Interviewer: The target is the NADPH-dependent FMN reductase-like domain-containing protein from Methanomassiliicoccales.

Target sequence: MKIVAFNGSPRLLGNTGGALNVVLDELEKEGVETEQVHVYEDMMNPCNNCNSCEIRGDGRCINEDDRMNEYMGMMLEADGIILGSPSYFGSCSAQLKILLERVGYASMFCDQPLARKVGGAVVVQDHDGGMSTYNELVGWMLRNRMMVCGSSPLTILAGKGPGDYLKDKKGCEALRSLAKDMVWAIEASRGL

Starting binder sequence: MREPRFTAREYYRMLAEVMEWLEENGSAPDDDMDDDAKLARILEELDRRFGFTREDYEALANRR

A model of the two together, with the target as the first chain:
């Protein structure tokens, strides 16, 4: 079993990465192979709407100047996908949005290869915008026909300064609950 | 590319232990403290407990 997390934060040691690590640590207790991808390590260009992925139908973007096709390959190999982002003005980060639009287009024209993969979303907000960002990430997963795990409370954590995600005790418990439910969902789907 | 002495994952695990210790001892960074002062407080304990220095933090935080 493999689960990959995409970290949309421009801060490599920020609260989003920390919150994702809480999920990944819980998954590894279950024997799951995990990876965290830092989307901002290599800047991507937005989709230019050239329609090459529609014409080719091969699940790849013709633009190979960045790591988008590599990240999509990692999503295709994983049993579960976690999208993590800070909330910036009620939305996810620009680089995560670029990844999602380019993967979304490539997927749409190659028979929805992400369908029935298990998904989860993790959002870190300073003060507000977390719910709209969470819904944006979940909406993208649902648009790709993924099976999305929730939590109570939702995996929307409070955090601004260093280490602040750790002060959100209910949020951290929700992160651990998300990890367990993703494993359950993957195992249940394999029984079908 | 610089080669850090610690991984980001090791950082987050050490951070969790330091933050727990600071809370238990009534020394957790105040919400009114600016972020640079909060970080300095945390890095002091990371160095004391694990030998993780500000240079180690900057090597990880600036990795591209």
């Amino acid at each position: 079993m493999k689960i990959v997390a995409f970290n949309g934060s421009p801060r490599l040691l920020g609260n989003t990465g920390g919150a994702l690590n809480v999920v990944l640590d819980e998954l590894e207790k279950e024997g799951v192979e995990t990876e965290q991808v830092h989307v901002y390590e290599d800047m991507m260009n937005p989709c230019n709407n050239c329609n090459s992925c529609e014409i080719r139908g091969d699940g790849r973007c013709i633009n190979e100047d960045d790591r988008m096709n590599e990240y999509m390959g990692m999503m295709l190999e994983a049993d579960g996908i976690i999208l993590g982002s800070p909330s910036y003005f009620g939305s996810c980060s620009a680089q995560l949005k670029i990844l999602l639009e380019r993967v979304g287009y490539a997927s749409m024209f190659c028979d929805q290869p992400l369908a029935r993969k298990v998904g989860g979303a993790v959002v870190v907000q300073d003060h507000d915008g977390g719910m709209s960002t969470y819904n944006e990430l979940v909406g993208w997963m649902l648009r790709n026909r993924m099976m999305v795990c929730g939590s109570s409370p939702l995996t929307i954590l409070a955090g601004k300064g260093p280490g602040d995600y750790l002060k959100d005790k209910k949020g951290c418990e929700a992160l651990r609950s998300l990890a367990k439910d993703m494993v359950w969902a993957i195992e249940a789907s394999r029984g079908l | 590319m610089r080669e850090p002495r610690f991984t980001a994952r090791e950082y987050y695990r050490m951070l969790a232990e330091v933050m727990e210790w600071l809370e238990e001892n009534g020394s957790a960074p105040d919400d009114d403290m600016d972020d640079d002062a909060k970080l300095a407080r945390i890095l002091e304990e990371l160095d004391r407990r694990f030998g993780f220095t500000r240079e180690d933090y900057e090597a990880l935080a600036n990795r591209r």

Designer: All the structures and binding effects discussed here are computed predictions, not measurements.

Interviewer: The first mutant of the binder has tyrosine in place of Met19 and valine in place of Tyr57. What happens?

Designer: Met19, in helix 1, touches target Gly163 and Leu166, while Tyr57, in helix 3, rests on target Leu13. The modelled interaction is about unchanged, so the starting design remains the baseline, the design to beat. Tyr19 adds a contact with target Lys167, but Val57 hardly reaches target Leu13. A gain and a loss may cancel.

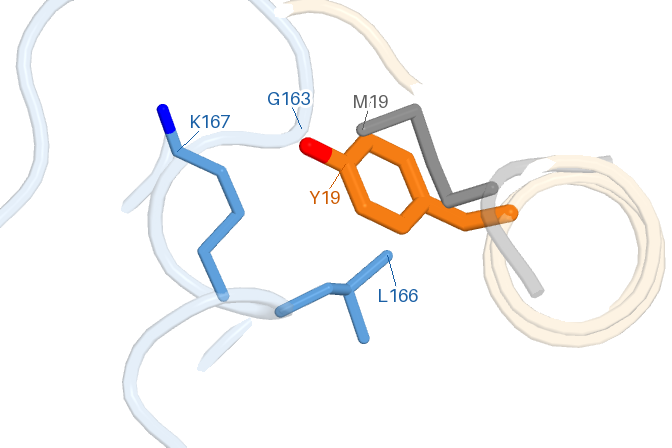
Tyrosine in place of Met19 beside target Gly163, Leu166 and Lys167, with the old side chain gray, the new one orange and target residues blue. Dashes in these pictures mark polar contacts in a single prediction; only those that persist from model to model count as bonds in the text.

Interviewer: What about glutamine in place of Tyr12 and isoleucine in place of Met19?

Designer: Tyr12, in helix 1, lies against target Leu13, Gly17, Gly18 and Asn21 and hydrogen-bonds to the nearby backbone. Met19 meets target Gly163 and Leu166. This mutant is less likely to bind, by the model. Gln12 keeps only target Gly18 and a bond to target Gly14, and Ile19 loses target Gly163. Reduced coverage at either site could be responsible.

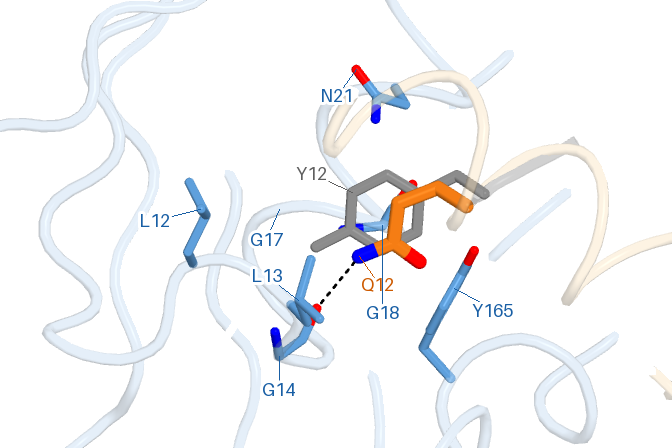
Glutamine in place of Tyr12, with target Leu13, Gly14, Gly18 and Asn21.

Interviewer: And phenylalanine in place of Tyr12, with glutamine in place of Arg64?

Designer: Tyr12 has those ring contacts and backbone bonds, while Arg64, at the binder's tail, only grazes target Tyr40 and Glu41. The pair is computed to be favorable and becomes the baseline. Phe12 gives up the hydrogen bonds but keeps the ring contacts, suggesting the hydroxyl is dispensable. Gln64 bonds to the backbone of target Pro10 and touches target His38, so either substitution may supply the gain.

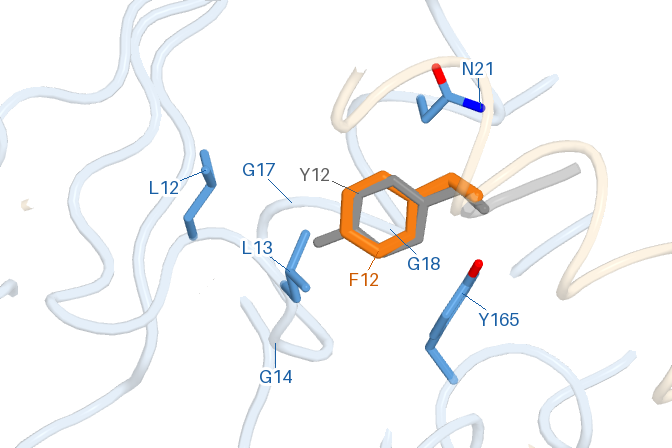
Phenylalanine in place of Tyr12, with target Leu13, Gly17, Gly18 and Asn21.

Interviewer: How does tyrosine in place of Arg9 fare, with leucine in place of Ala61?

Designer: Arg9, in helix 1, forms salt bridges with target Asp25 and Glu28 and hydrogen bonds with target Asn21 and Thr34. Ala61, in helix 3, just brushes target Leu13. The modelled interaction gets weaker. Tyr9 hydrogen-bonds to both acids but lacks a positive charge, and binder Arg13 loses its bridge to target Glu28. That probably outweighs Leu61 settling against target Leu13.

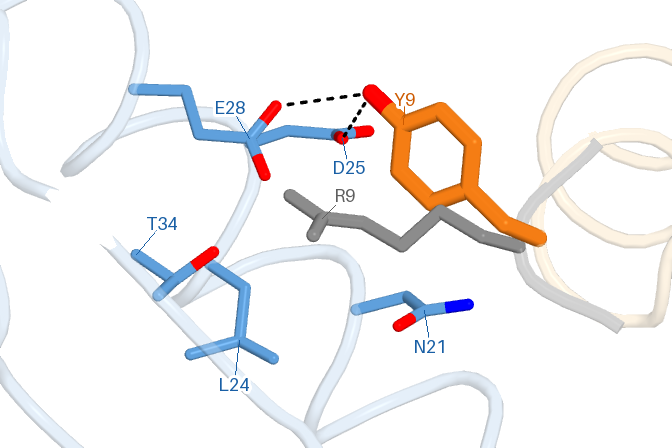
Tyrosine in place of Arg9, with target Asn21, Asp25, Glu28 and Thr34.

Interviewer: Suppose there is asparagine in place of Phe12 and leucine in place of Lys38?

Designer: Phe12 spans target Leu13, Gly17, Gly18 and Asn21. Lys38, in helix 2, touches target Pro162 and sits near the like charge of target Lys167. The mutant is far inferior by the score. Leu38 retains the proline contact, but Asn12 loses target Leu13 and Gly17, and binder Asp31 loses its bridge to target Lys167. A small polar amide probably cannot cover the surface a ring does.

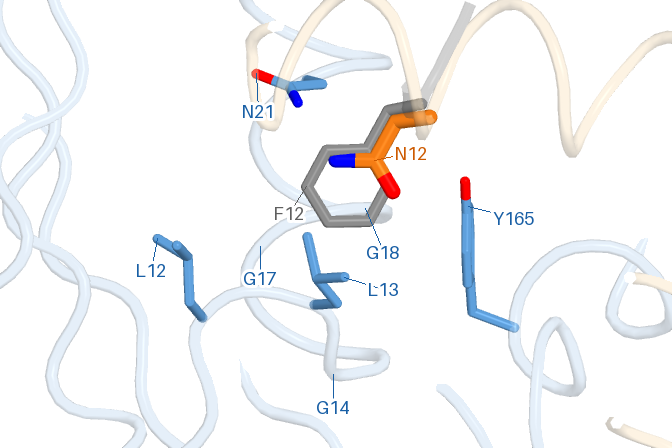
Asparagine in place of Phe12, with target Leu13, Gly17, Gly18 and Asn21.

Interviewer: What of histidine in place of Phe12 and tyrosine in place of Arg13?

Designer: Phe12 covers that glycine patch, and its neighbor Arg13 pairs with target Asp25 and Glu28. Together the substitutions are predicted to destabilize the complex. His12 keeps the ring contacts except target Asn21, while Tyr13 finds no lasting partner. Both the more polar ring and the missing salt bridges may contribute.

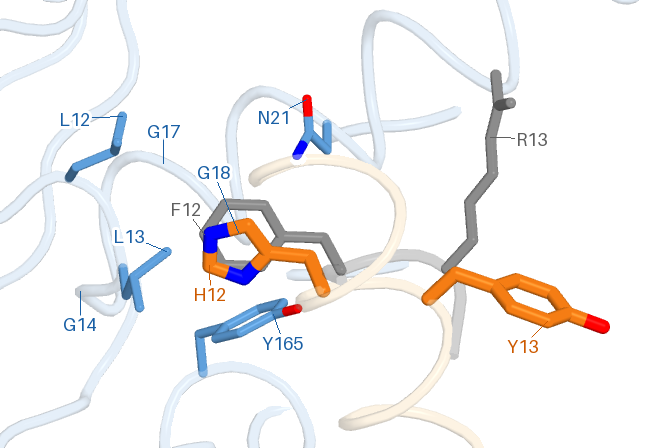
Histidine in place of Phe12 and tyrosine in place of Arg13, with target Leu13, Gly17, Gly18 and Asn21.

Interviewer: And alanine in place of Phe12, with lysine in place of Leu15?

Designer: Phe12 lies on the glycine patch, and Leu15, a helical turn along, meets target Leu166. This mutant is much less likely to bind, by the model. It cannot be placed reliably on the target, so there are no contacts to interpret. Stripping hydrophobic surface from helix 1 is a plausible cause.

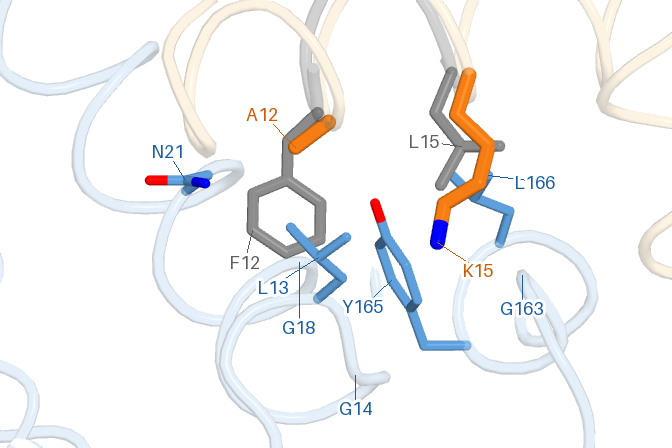
Alanine in place of Phe12 and lysine in place of Leu15, with target Leu13, Gly18, Tyr165 and Leu166.

Interviewer: What comes of leucine in place of Ala28 and glutamate in place of Ala61?

Designer: Ala28, in a loop, has no consistent target contact, and Ala61 only skims target Leu13. The modelled interaction gets stronger, and both substitutions enter the baseline. Glu61 lies along target Arg11, Leu12 and Leu13 and hydrogen-bonds to the backbone of both leucines. Binder Asp35 also gains a salt bridge to target Lys160. A carboxylate suits exposed backbone amides and Leu28 merely grazes target Lys167, so Glu61 is the likelier contributor, though no mutant separates them.

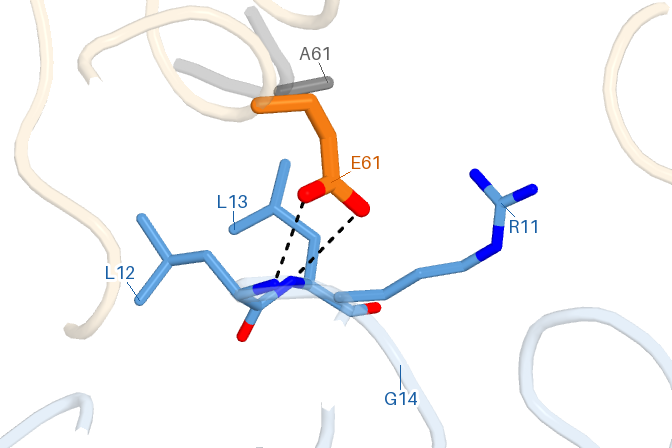
Glutamate in place of Ala61, with target Arg11, Leu12, Leu13 and Gly14.

Interviewer: How about glycine in place of Asp35 and phenylalanine in place of Leu60?

Designer: Asp35, in helix 2, has that bridge and touches target Pro162. Leu60, in helix 3, leans on target Leu13. The combination is computed to be unfavorable. Phe60 adds target Leu12, but Gly35 loses both contacts, and binder Glu61 slips off target Arg11. Glycine may also loosen its helix.

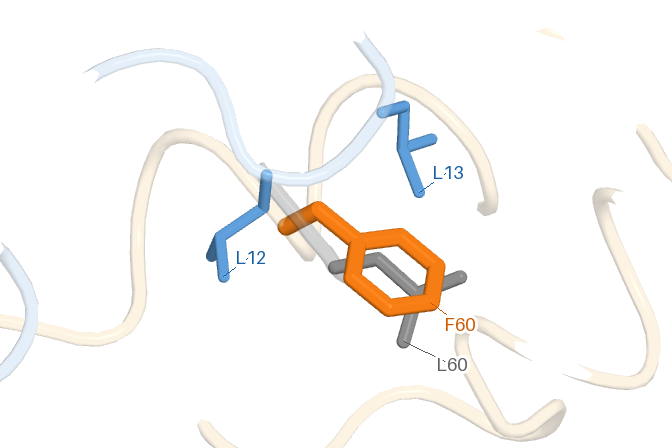
Phenylalanine in place of Leu60, with target Leu12 and Leu13.

Interviewer: Take leucine in place of Phe12 and methionine in place of Arg13.

Designer: Phe12 covers the glycine patch, and Arg13 bridges to target Asp25 and Glu28. The modelled interaction gets much weaker. Binder Leu12 reaches only target Gly18 and Asn21, and Met13 scarcely meets target Asp25. Hydrophobicity alone seems a poor replacement for a flat ring and a positive charge.

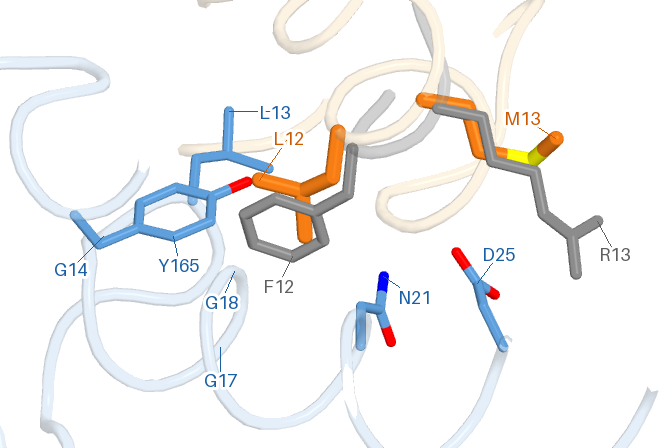
Leucine in place of Phe12 and methionine in place of Arg13, with target Leu13, Gly18, Asn21 and Asp25.

Interviewer: What does glutamate in place of Leu15 do, with phenylalanine in place of Tyr57?

Designer: Leu15 contacts target Leu166, and Tyr57 contacts target Leu13. The mutant is about level by the score, so the baseline stands. Glu15 still touches target Leu166 and adds a hydrogen bond to target Tyr165, while Phe57 stays on target Leu13. Keeping the original contacts may explain the tolerance.

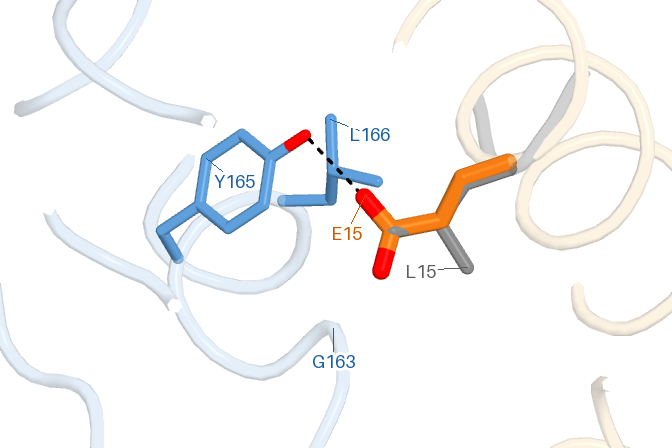
Glutamate in place of Leu15, with target Gly163, Tyr165 and Leu166.

Interviewer: And isoleucine in place of Arg9, with leucine in place of Ala16?

Designer: Arg9 engages target Asn21, Asp25 and Glu28, and Ala16, also in helix 1, sits against target Leu166. The result is inferior by the score. Leu16 keeps the same partner, whereas Ile9 only brushes target Asn21. As with tyrosine at position 9, the lost salt bridges are the likely cost.

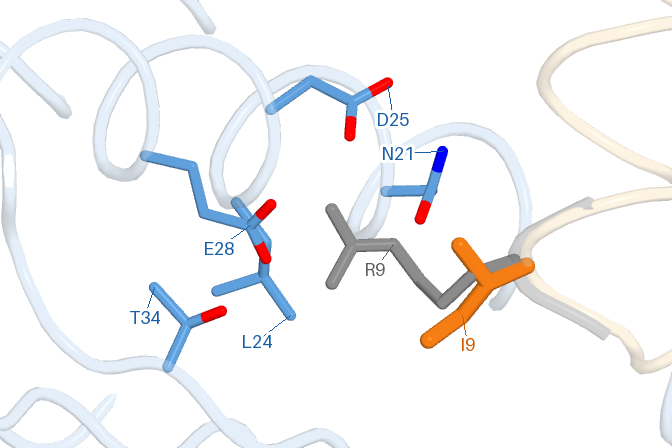
Isoleucine in place of Arg9, with target Asn21, Asp25 and Glu28.

Interviewer: What happens with proline in place of both Ala8 and Tyr11?

Designer: These helix 1 residues touch target Leu12 and Leu13, respectively. The pair is predicted to destabilize the complex greatly. Pro11 still meets target Leu13, but Pro8 only grazes target His38, and binder Glu61 loses its hold on target Leu12. Proline lacks the amide hydrogen that helical bonding uses, so the helix may distort.

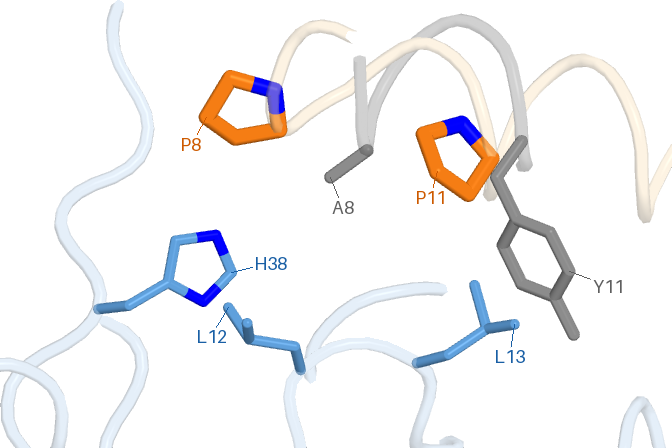
Proline in place of Ala8 and Tyr11, with target Leu12, Leu13 and His38.

Interviewer: How about alanine in place of Lys38 and valine in place of Leu60?

Designer: Lys38 rests on target Pro162, and Leu60 on target Leu13. By the model, this mutant is about as likely to bind as the baseline, which is kept. Both smaller residues retain those contacts, suggesting the extra length matters little here.

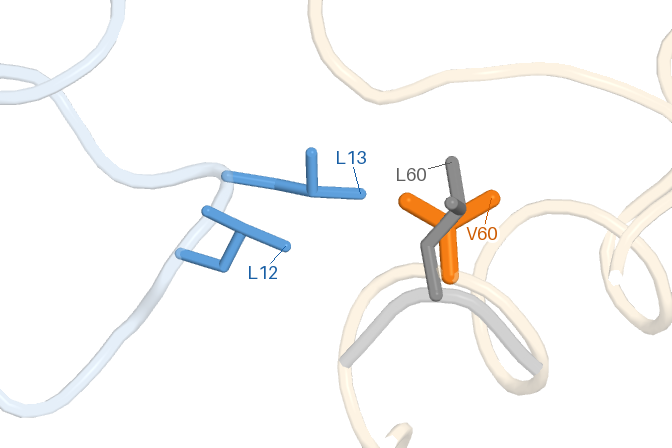
Valine in place of Leu60, with target Leu12 and Leu13.

Interviewer: And leucine in place of Phe12, with alanine in place of Leu60?

Designer: Both original residues touch target Leu13, and Phe12 extends across the glycines to target Asn21. The change is computed to be strongly unfavorable. Ala60 keeps its contact, but binder Leu12 covers only target Gly17 and Gly18, and binder Asp35 loses its partners. Leucine appears unable to span the patch.

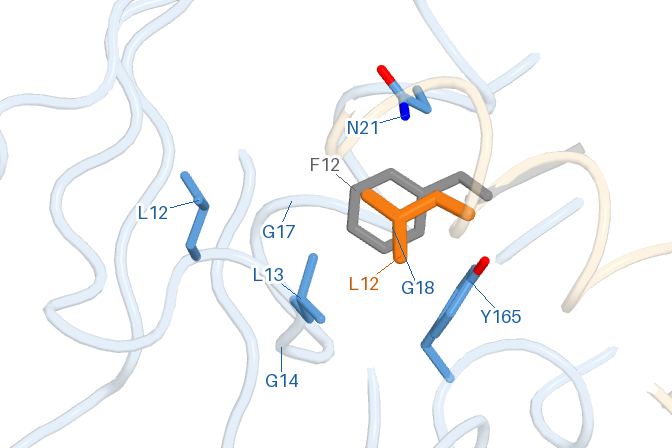
Leucine in place of Phe12, with target Leu13, Gly17, Gly18 and Asn21.

Interviewer: What if leucine in place of Phe12 comes with tyrosine in place of Arg13?

Designer: In the baseline, Phe12 occupies the glycine patch and Arg13 pairs with target Asp25 and Glu28. This mutant is far inferior by the score. Tyr13 hydrogen-bonds to target Asp25 but makes no salt bridge, and binder Leu12 again misses target Leu13. Every mutant with leucine there falls sharply, which points to that substitution without isolating it.

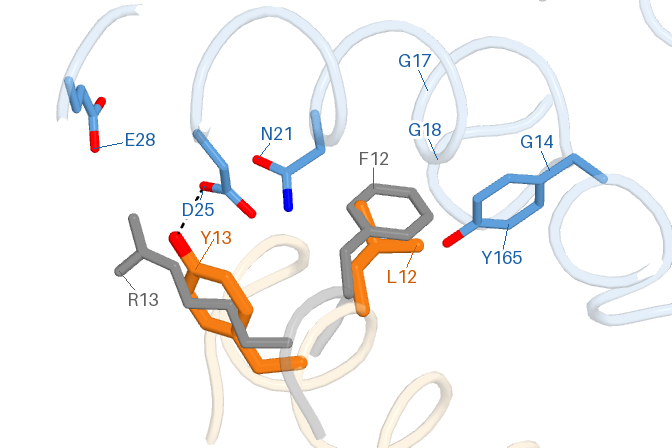
Leucine in place of Phe12 and tyrosine in place of Arg13, with target Gly18, Asn21, Asp25 and Glu28.

Interviewer: What about lysine in place of Phe12 and glutamine in place of Met19?

Designer: Phe12 covers the glycine patch, and Met19 touches target Gly163 and Leu166. Binding is far less likely, by the model. No dependable bound arrangement emerges, so contacts cannot explain it. Burying charged and polar groups at formerly hydrophobic sites is probably costly.

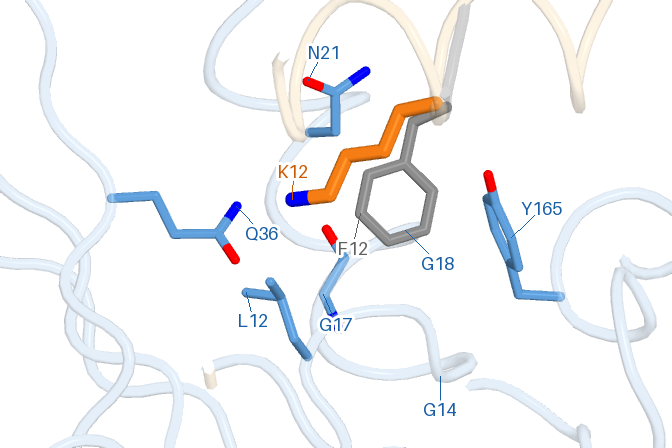
Lysine in place of Phe12, laid onto the baseline's pose, with target Gly14, Gly17, Gly18 and Asn21.

Interviewer: Which design comes out best overall?

Designer: The one with phenylalanine in place of Tyr12, leucine in place of Ala28, glutamate in place of Ala61 and glutamine in place of Arg64. It is superior to the start by the score, and its interface is predicted with confidence.

Its sequence: MREPRFTAREYFRMLAEVMEWLEENGSLPDDDMDDDAKLARILEELDRRFGFTREDYEALENRQ

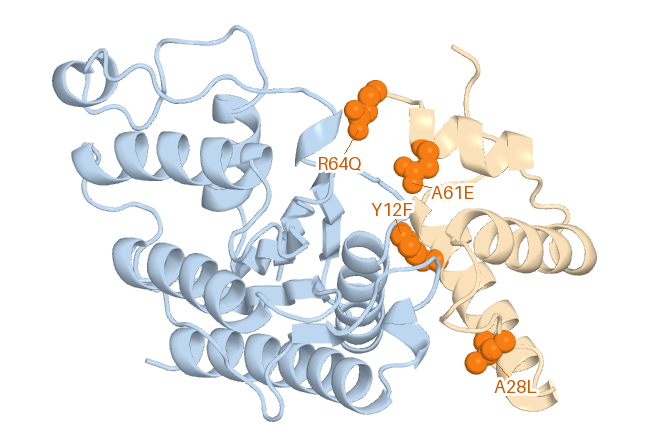
The whole final complex, with the target pale blue, the binder pale orange and side chains that differ from the start as orange spheres.

Interviewer: So what does this target want from a binder?

Designer: The predictions favor a flat, nonpolar ring at binder position 12, reaching from target Leu13 across Gly17 and Gly18 to Asn21. They favor arginines at positions 9 and 13 facing target Asp25 and Glu28, and glutamate at 61 against the backbone of target Leu12 and Leu13. Around these, the best design keeps Met19 on target Leu166 and Asp35 paired with target Lys160.

Binder positions 15, 38, 57 and 60 appear to accept some variation. The predictions argue against small, aliphatic or polar replacements for Phe12, uncharged residues at 9 or 13, prolines in helix 1 and possibly glycine at 35. Since the substitutions all come in pairs, each preference for a single position remains an inference.